Minibinder variants against Thermovibrio glutaredoxin 2

The target was glutaredoxin 2 from Thermovibrio.

Target sequence: MRLLFFSSARCSVCEPLKEKVKAAAEEFGVEFKELPLEQFPQEAAQRLIFSAPTVVAEEEGRELRRWSGVFSVESVREFLRRYKS

Starting minibinder sequence: PLEEIIERLKKLKKEELKKVLEILKMMEEGADEEEMREKVREYSRKHGPNVAELIYSVVMASRDPEILKKLIKVVEELIKEQ

All structures and effects on binding described here came from computational prediction, not from laboratory measurement.

Variant 1. Mutating the binder's glutamate 33 to phenylalanine, arginine 41 to histidine and arginine 63 to glutamate was likely a large setback. In the starting design, Glu33 lay against the target's Phe50 and hydrogen-bonded to its Ser51 and Ser68. The binder's Arg41 touched target Leu48, and its Arg63 donated a hydrogen bond to the backbone of Phe50. The variant could not be placed reliably on the target, so its contacts were unknown. Phenylalanine has no polar group to offer the serines, and glutamate cannot donate to a backbone carbonyl, so either loss may have contributed. The starting design remained the parent, the best design so far and the basis for the next variant.

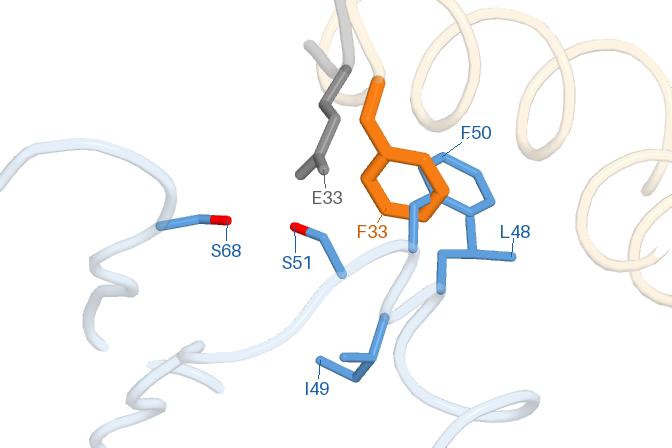
Glutamate 33 to phenylalanine, overlaid on the parent's pose near target Phe50, Ser51 and Ser68, with the old side chain gray, the new one orange and target residues blue. Throughout, dashed lines are the polar contacts of just the one model drawn; the description keeps to bonds found in a majority of the models.

Variant 2. Relative to the parent, changing arginine 37 to glutamate, valine 59 to glutamine and methionine 60 to tyrosine gave a far poorer predicted binder. Arg37 had hydrogen-bonded to the backbone of target Leu48 and rested against that residue and the like-charged Arg66, while Val59 and Met60 had flanked target Phe50. An acid beside Arg66 might have seemed attractive, but no dependable complex emerged. Placing polar groups around the phenyl ring may have outweighed any gain from the charge reversal, although the three effects could not be separated.

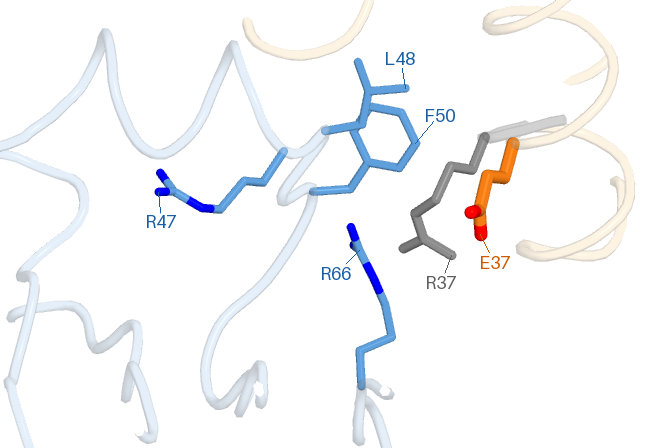
Arginine 37 to glutamate, overlaid on the parent's pose near target Leu48, Phe50 and Arg66.

Variant 3. For tyrosine 56 to tryptophan, methionine 60 to phenylalanine and arginine 63 to tryptophan, the prediction was greatly weakened binding. The parent's Tyr56 reached across target Ala44, Ala45, Leu48, Ile49 and Phe50, and hydrogen-bonded to the backbone of Ile49. All three mutations added bulky rings along the binder's fourth helix, and the variant's position on the target became uncertain. Crowding around Phe50 was a plausible cause, since a hydrophobic side chain helps only where there is room for it.

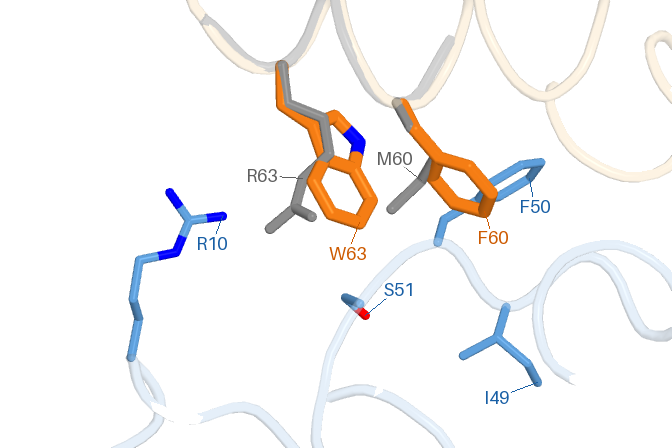
Arginine 63 to tryptophan and methionine 60 to phenylalanine, overlaid on the parent's pose near target Ile49, Phe50 and Ser51.

Variant 4. Once proline 1 was changed to serine, the binder was predicted to hold neither more nor less tightly. This residue sat in the loop at the start of the chain and made no lasting contact with the target in either form. The parent was retained.

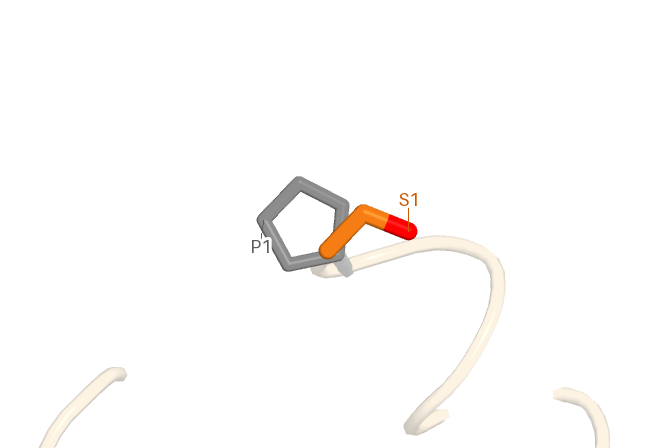
Proline 1 to serine, with no target residue near enough to be shown.

Variant 5. The combination of glutamate 33 to aspartate, methionine 36 to leucine and serine 57 to phenylalanine was likely an improvement. The shorter Asp33 stayed against target Phe50 but gave up the hydrogen bonds to Ser51 and Ser68, and Leu36 took over the methionine's contact with Phe50. Ser57 had not engaged the target, whereas Phe57 settled against its Pro41. Elsewhere, the binder's Arg41 gained a salt bridge to target Glu63. Aromatic rings pair well with proline, so an enlarged nonpolar interface was a reasonable explanation, though no mutation was tested alone. All three were carried into the new parent.

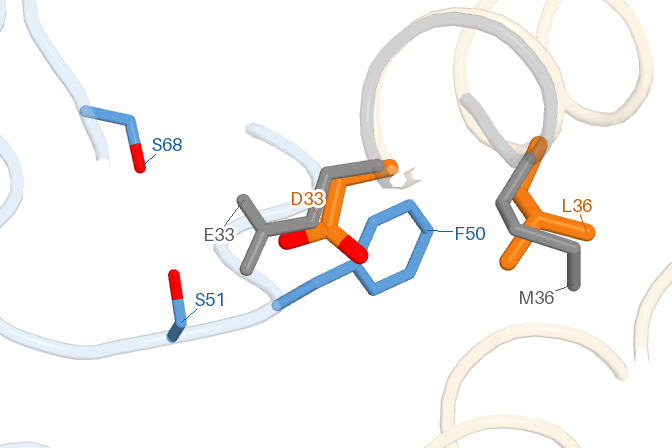
Glutamate 33 to aspartate and methionine 36 to leucine, beside target Phe50, Ser51 and Ser68.

Variant 6. Compared with that parent, arginine 63 to lysine made a better predicted binder. The arginine had hydrogen-bonded to the backbone of target Phe50, while the lysine was modelled lying against that residue. The binder's Asp33 also gained a hydrogen bond to target Ser51, and the salt bridge between binder Arg41 and target Glu63 disappeared, suggesting that it was dispensable. Lysine keeps the positive charge in a slimmer side chain, which may have fitted more easily beside Phe50. Lys63 was carried forward.

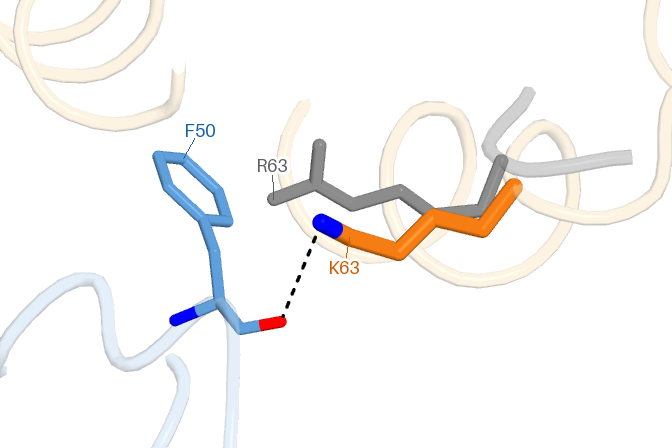
Arginine 63 to lysine, beside target Phe50.

Variant 7. With arginine 37 to lysine, glutamate 53 to asparagine and methionine 60 to glutamine, computed binding fell far below the parent's. Lys37 still touched target Leu48 and Phe50, but it lost the hydrogen bond to the Leu48 backbone and the packing against Arg66, while remaining near that positive charge. Asn53 formed a hydrogen bond to target Gln42, which Glu53 had only grazed. Gln60 kept the contact with Phe50 and added a hydrogen bond to its backbone. The new bonds evidently did not compensate, perhaps because an amide must shed water to enter a site that methionine had filled at little cost. The variant was dropped.

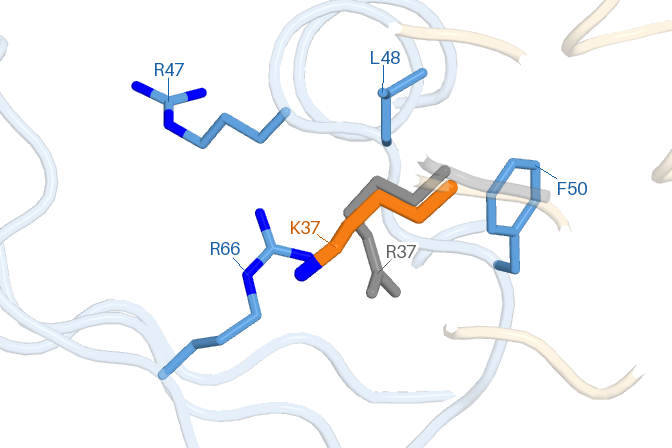
Arginine 37 to lysine, among target Arg47, Leu48, Phe50 and Arg66.

Variant 8. After leucine 36 was changed to tyrosine, glutamate 53 to aspartate and methionine 60 to serine, the binder was expected to be much weaker. Leu36 and Met60 had met target Phe50 from the third and fourth helices respectively, while Glu53 lay at the edge of the interface. No trustworthy binding arrangement was found. Enlarging one neighbor of Phe50 while shrinking another may have spoiled the fit around the ring, and the shorter acid could also have played a part.

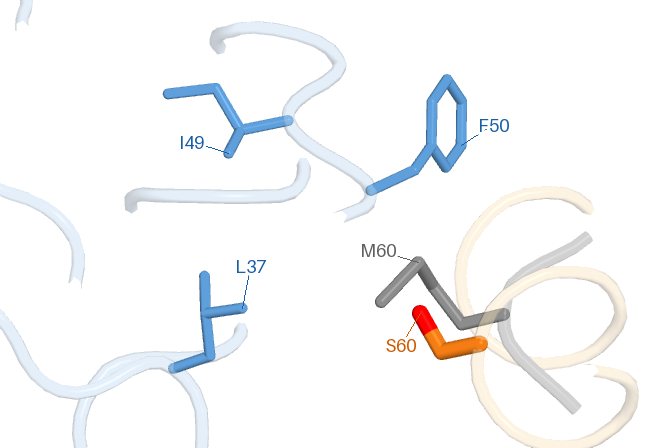
Methionine 60 to serine, near target Leu37, Ile49 and Phe50.

Variant 9. Mutating isoleucine 23 to valine, methionine 27 to phenylalanine and glutamate 81 to asparagine was likely a gain. The first two positions lay in the binder's second helix and the third in its fifth, and none touched the target consistently before or after. At the interface, binder Arg37 lost its hydrogen bond to the backbone of target Leu48, and binder Arg41 was no longer close to the like charge of target Arg66. These shifts did not clearly explain the result, which may have reflected a change in the binder's own packing. The variant became the parent.

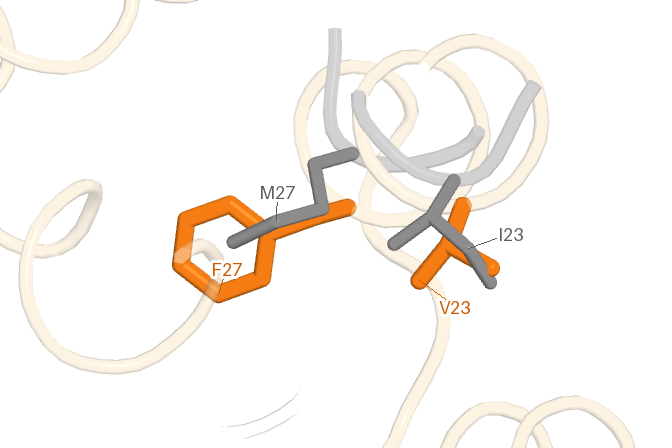
Isoleucine 23 to valine and methionine 27 to phenylalanine, with no target residue within drawing range.

Variant 10. Relative to the new parent, lysine 14 to arginine left an essentially equivalent binder in the prediction. The exchange preserved a positive charge in the second helix, where neither side chain engaged the target. Lys14 stayed.

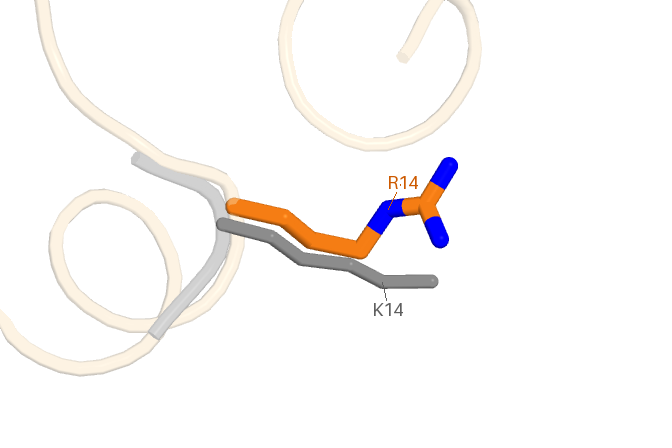
Lysine 14 to arginine, with no target residue close enough to appear.

Variant 11. For tyrosine 56 to isoleucine, phenylalanine 57 to asparagine and lysine 63 to glutamine, predicted binding was sharply reduced. In this parent, Tyr56 still spanned target Ala44, Ala45 and Leu48 through Phe50, and Phe57 covered target Pro41 and Ala45. Lys63 was now hydrogen-bonded to the Phe50 backbone, as the original arginine had been. The variant had no well-defined placement. Removing both aromatic rings probably stripped away much of the nonpolar interface, and isoleucine could not replace the tyrosine's hydrogen bond to Ile49.

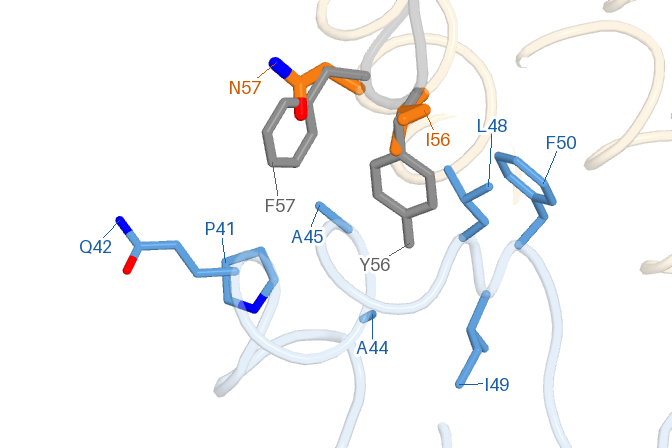
Tyrosine 56 to isoleucine and phenylalanine 57 to asparagine, near target Pro41, Ala44, Ala45, Leu48, Ile49 and Phe50.

Variant 12. With valine 20 changed to alanine, the modelled binding became neither tighter nor weaker to any clear degree. Neither residue had a persistent contact with the target, and the second helix apparently tolerated the smaller side chain. The parent was unchanged.

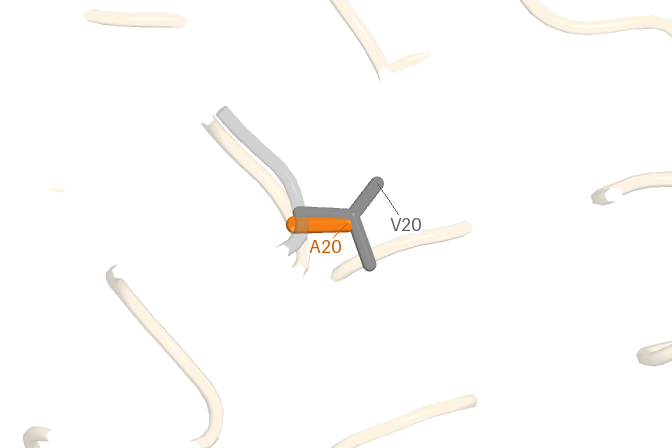
Valine 20 to alanine, with no target residue near enough to be drawn.

Variant 13. Glutamate 53 to aspartate, this time alone, was likely a setback. Glu53 had brushed target Gln42 and Ala45, whereas Asp53, one methylene shorter, brushed only Ala45. So small a change in contact hardly accounted for the outcome. Aspartate is less favorable in helices than glutamate, and it may have unsettled the helix that carried Tyr56 and Phe57. Glu53 was kept.

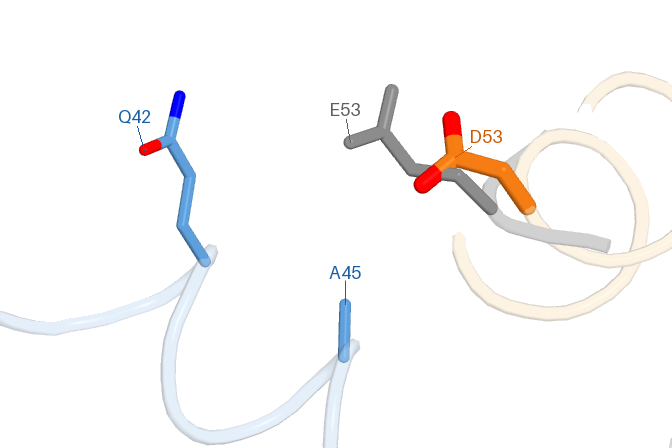
Glutamate 53 to aspartate, beside target Gln42 and Ala45.

Variant 14. Against the same parent, leucine 36 to tryptophan, glutamate 53 to asparagine and tyrosine 56 to glutamine produced a much poorer predicted binder. The model could not settle on a complex. Tryptophan may have been too large for the place Leu36 held beside target Phe50, and glutamine, although able to form hydrogen bonds, lacked the broad face of Tyr56. Position 53 was also shortened again, so no single cause could be assigned.

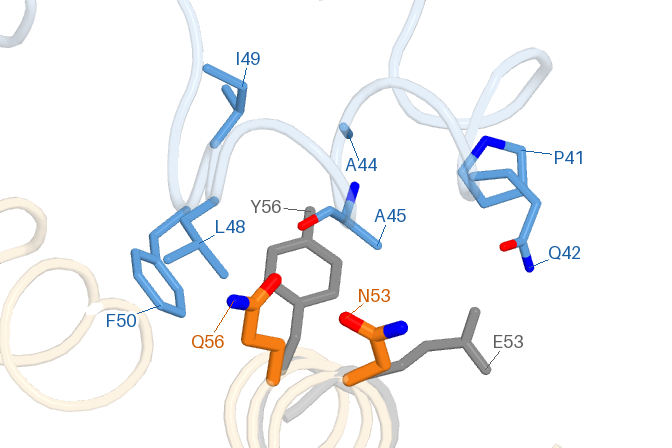
Tyrosine 56 to glutamine and glutamate 53 to asparagine, overlaid on the parent's pose near target Gln42, Ala45, Leu48, Ile49 and Phe50.

Variant 15. The single mutation of tyrosine 56 to methionine drew a prediction of severely weakened binding. No credible placement on the target remained, which isolated the importance of this position. Methionine is hydrophobic, but it has neither a flat ring to lay across the target nor a hydroxyl for the backbone of Ile49. Together with the variants carrying tryptophan, isoleucine and glutamine here, this suggested that the site suited tyrosine's particular pairing of shape and polar tip.

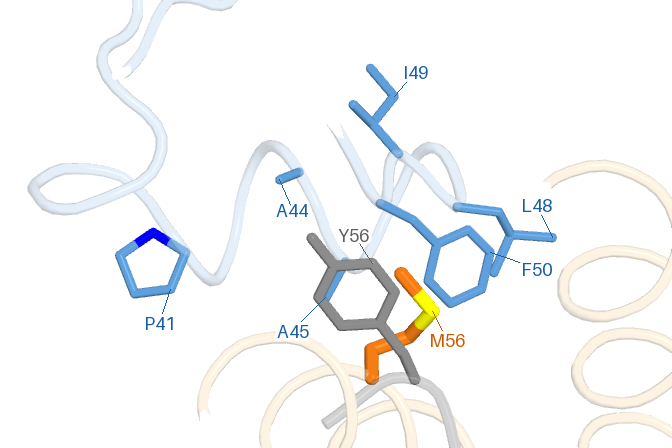
Tyrosine 56 to methionine, near target Ala44, Ala45, Leu48, Ile49 and Phe50.

Variant 16. Once valine 40 was changed to alanine, glutamate 53 to threonine and valine 59 to leucine, the binder was predicted to be far weaker. Val40 had rested on target Leu48 and Val59 on target Phe50, but the variant's contacts could not be established. Alanine may have left a gap and leucine may have crowded the ring, while threonine is a poorer helix former than glutamate. None of these mutations was adopted.

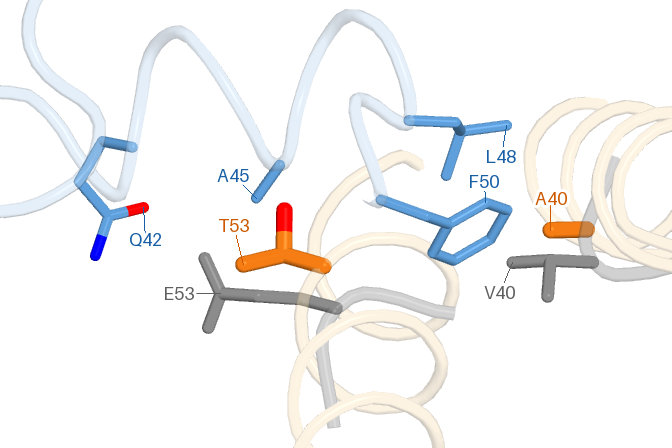
Valine 40 to alanine and glutamate 53 to threonine, near target Gln42, Ala45, Leu48 and Phe50.

The best design overall was variant 9, which combined its own mutations with those of variants 5 and 6. It was predicted to bind far better than the starting design, and its interface was modelled with confidence.

Final sequence: PLEEIIERLKKLKKEELKKVLEVLKMFEEGADDEELREKVREYSRKHGPNVAELIYFVVMASKDPEILKKLIKVVEELIKNQ

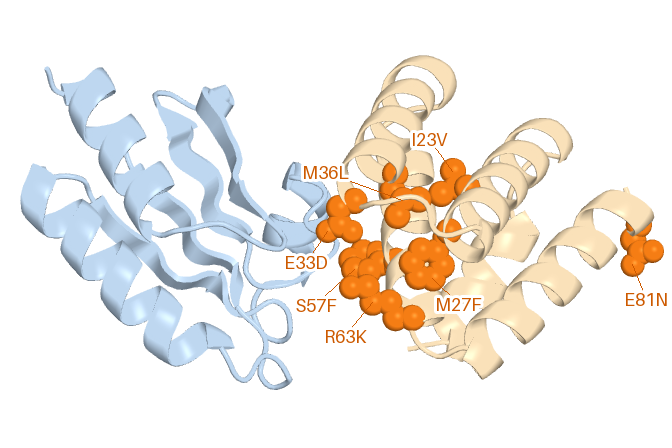
The whole final complex, with the target pale blue, the binder pale orange and the side chains that differ from the start shown as orange spheres.

The predictions favored a binder that fitted closely around the target's loop from Leu48 to Ser51. Target Phe50 was met by the medium-sized nonpolar side chains of binder Leu36, Val59 and Met60, and target Leu48 by binder Val40, Arg37 and Arg41. Tyrosine at binder position 56 was the clearest preference, covering this loop and the adjacent helix while hydrogen-bonding to the Ile49 backbone. An aromatic ring at position 57 extended the contact to target Pro41 and Ala45, although its benefit was seen only alongside other mutations. At the margins, the favored design had a short acid at 33 for target Ser51, lysine rather than arginine at 63 for the Phe50 backbone, and glutamate rather than aspartate at 53.

The predictions disfavored replacing Tyr56, shortening Glu53, and combinations that put bulkier, smaller or more polar side chains in place of the nonpolar residues around target Phe50 and Leu48. Added hydrogen bonds did not by themselves ensure better predicted binding, and most improvements came with the central nonpolar contacts intact and a polar contact lost or exchanged.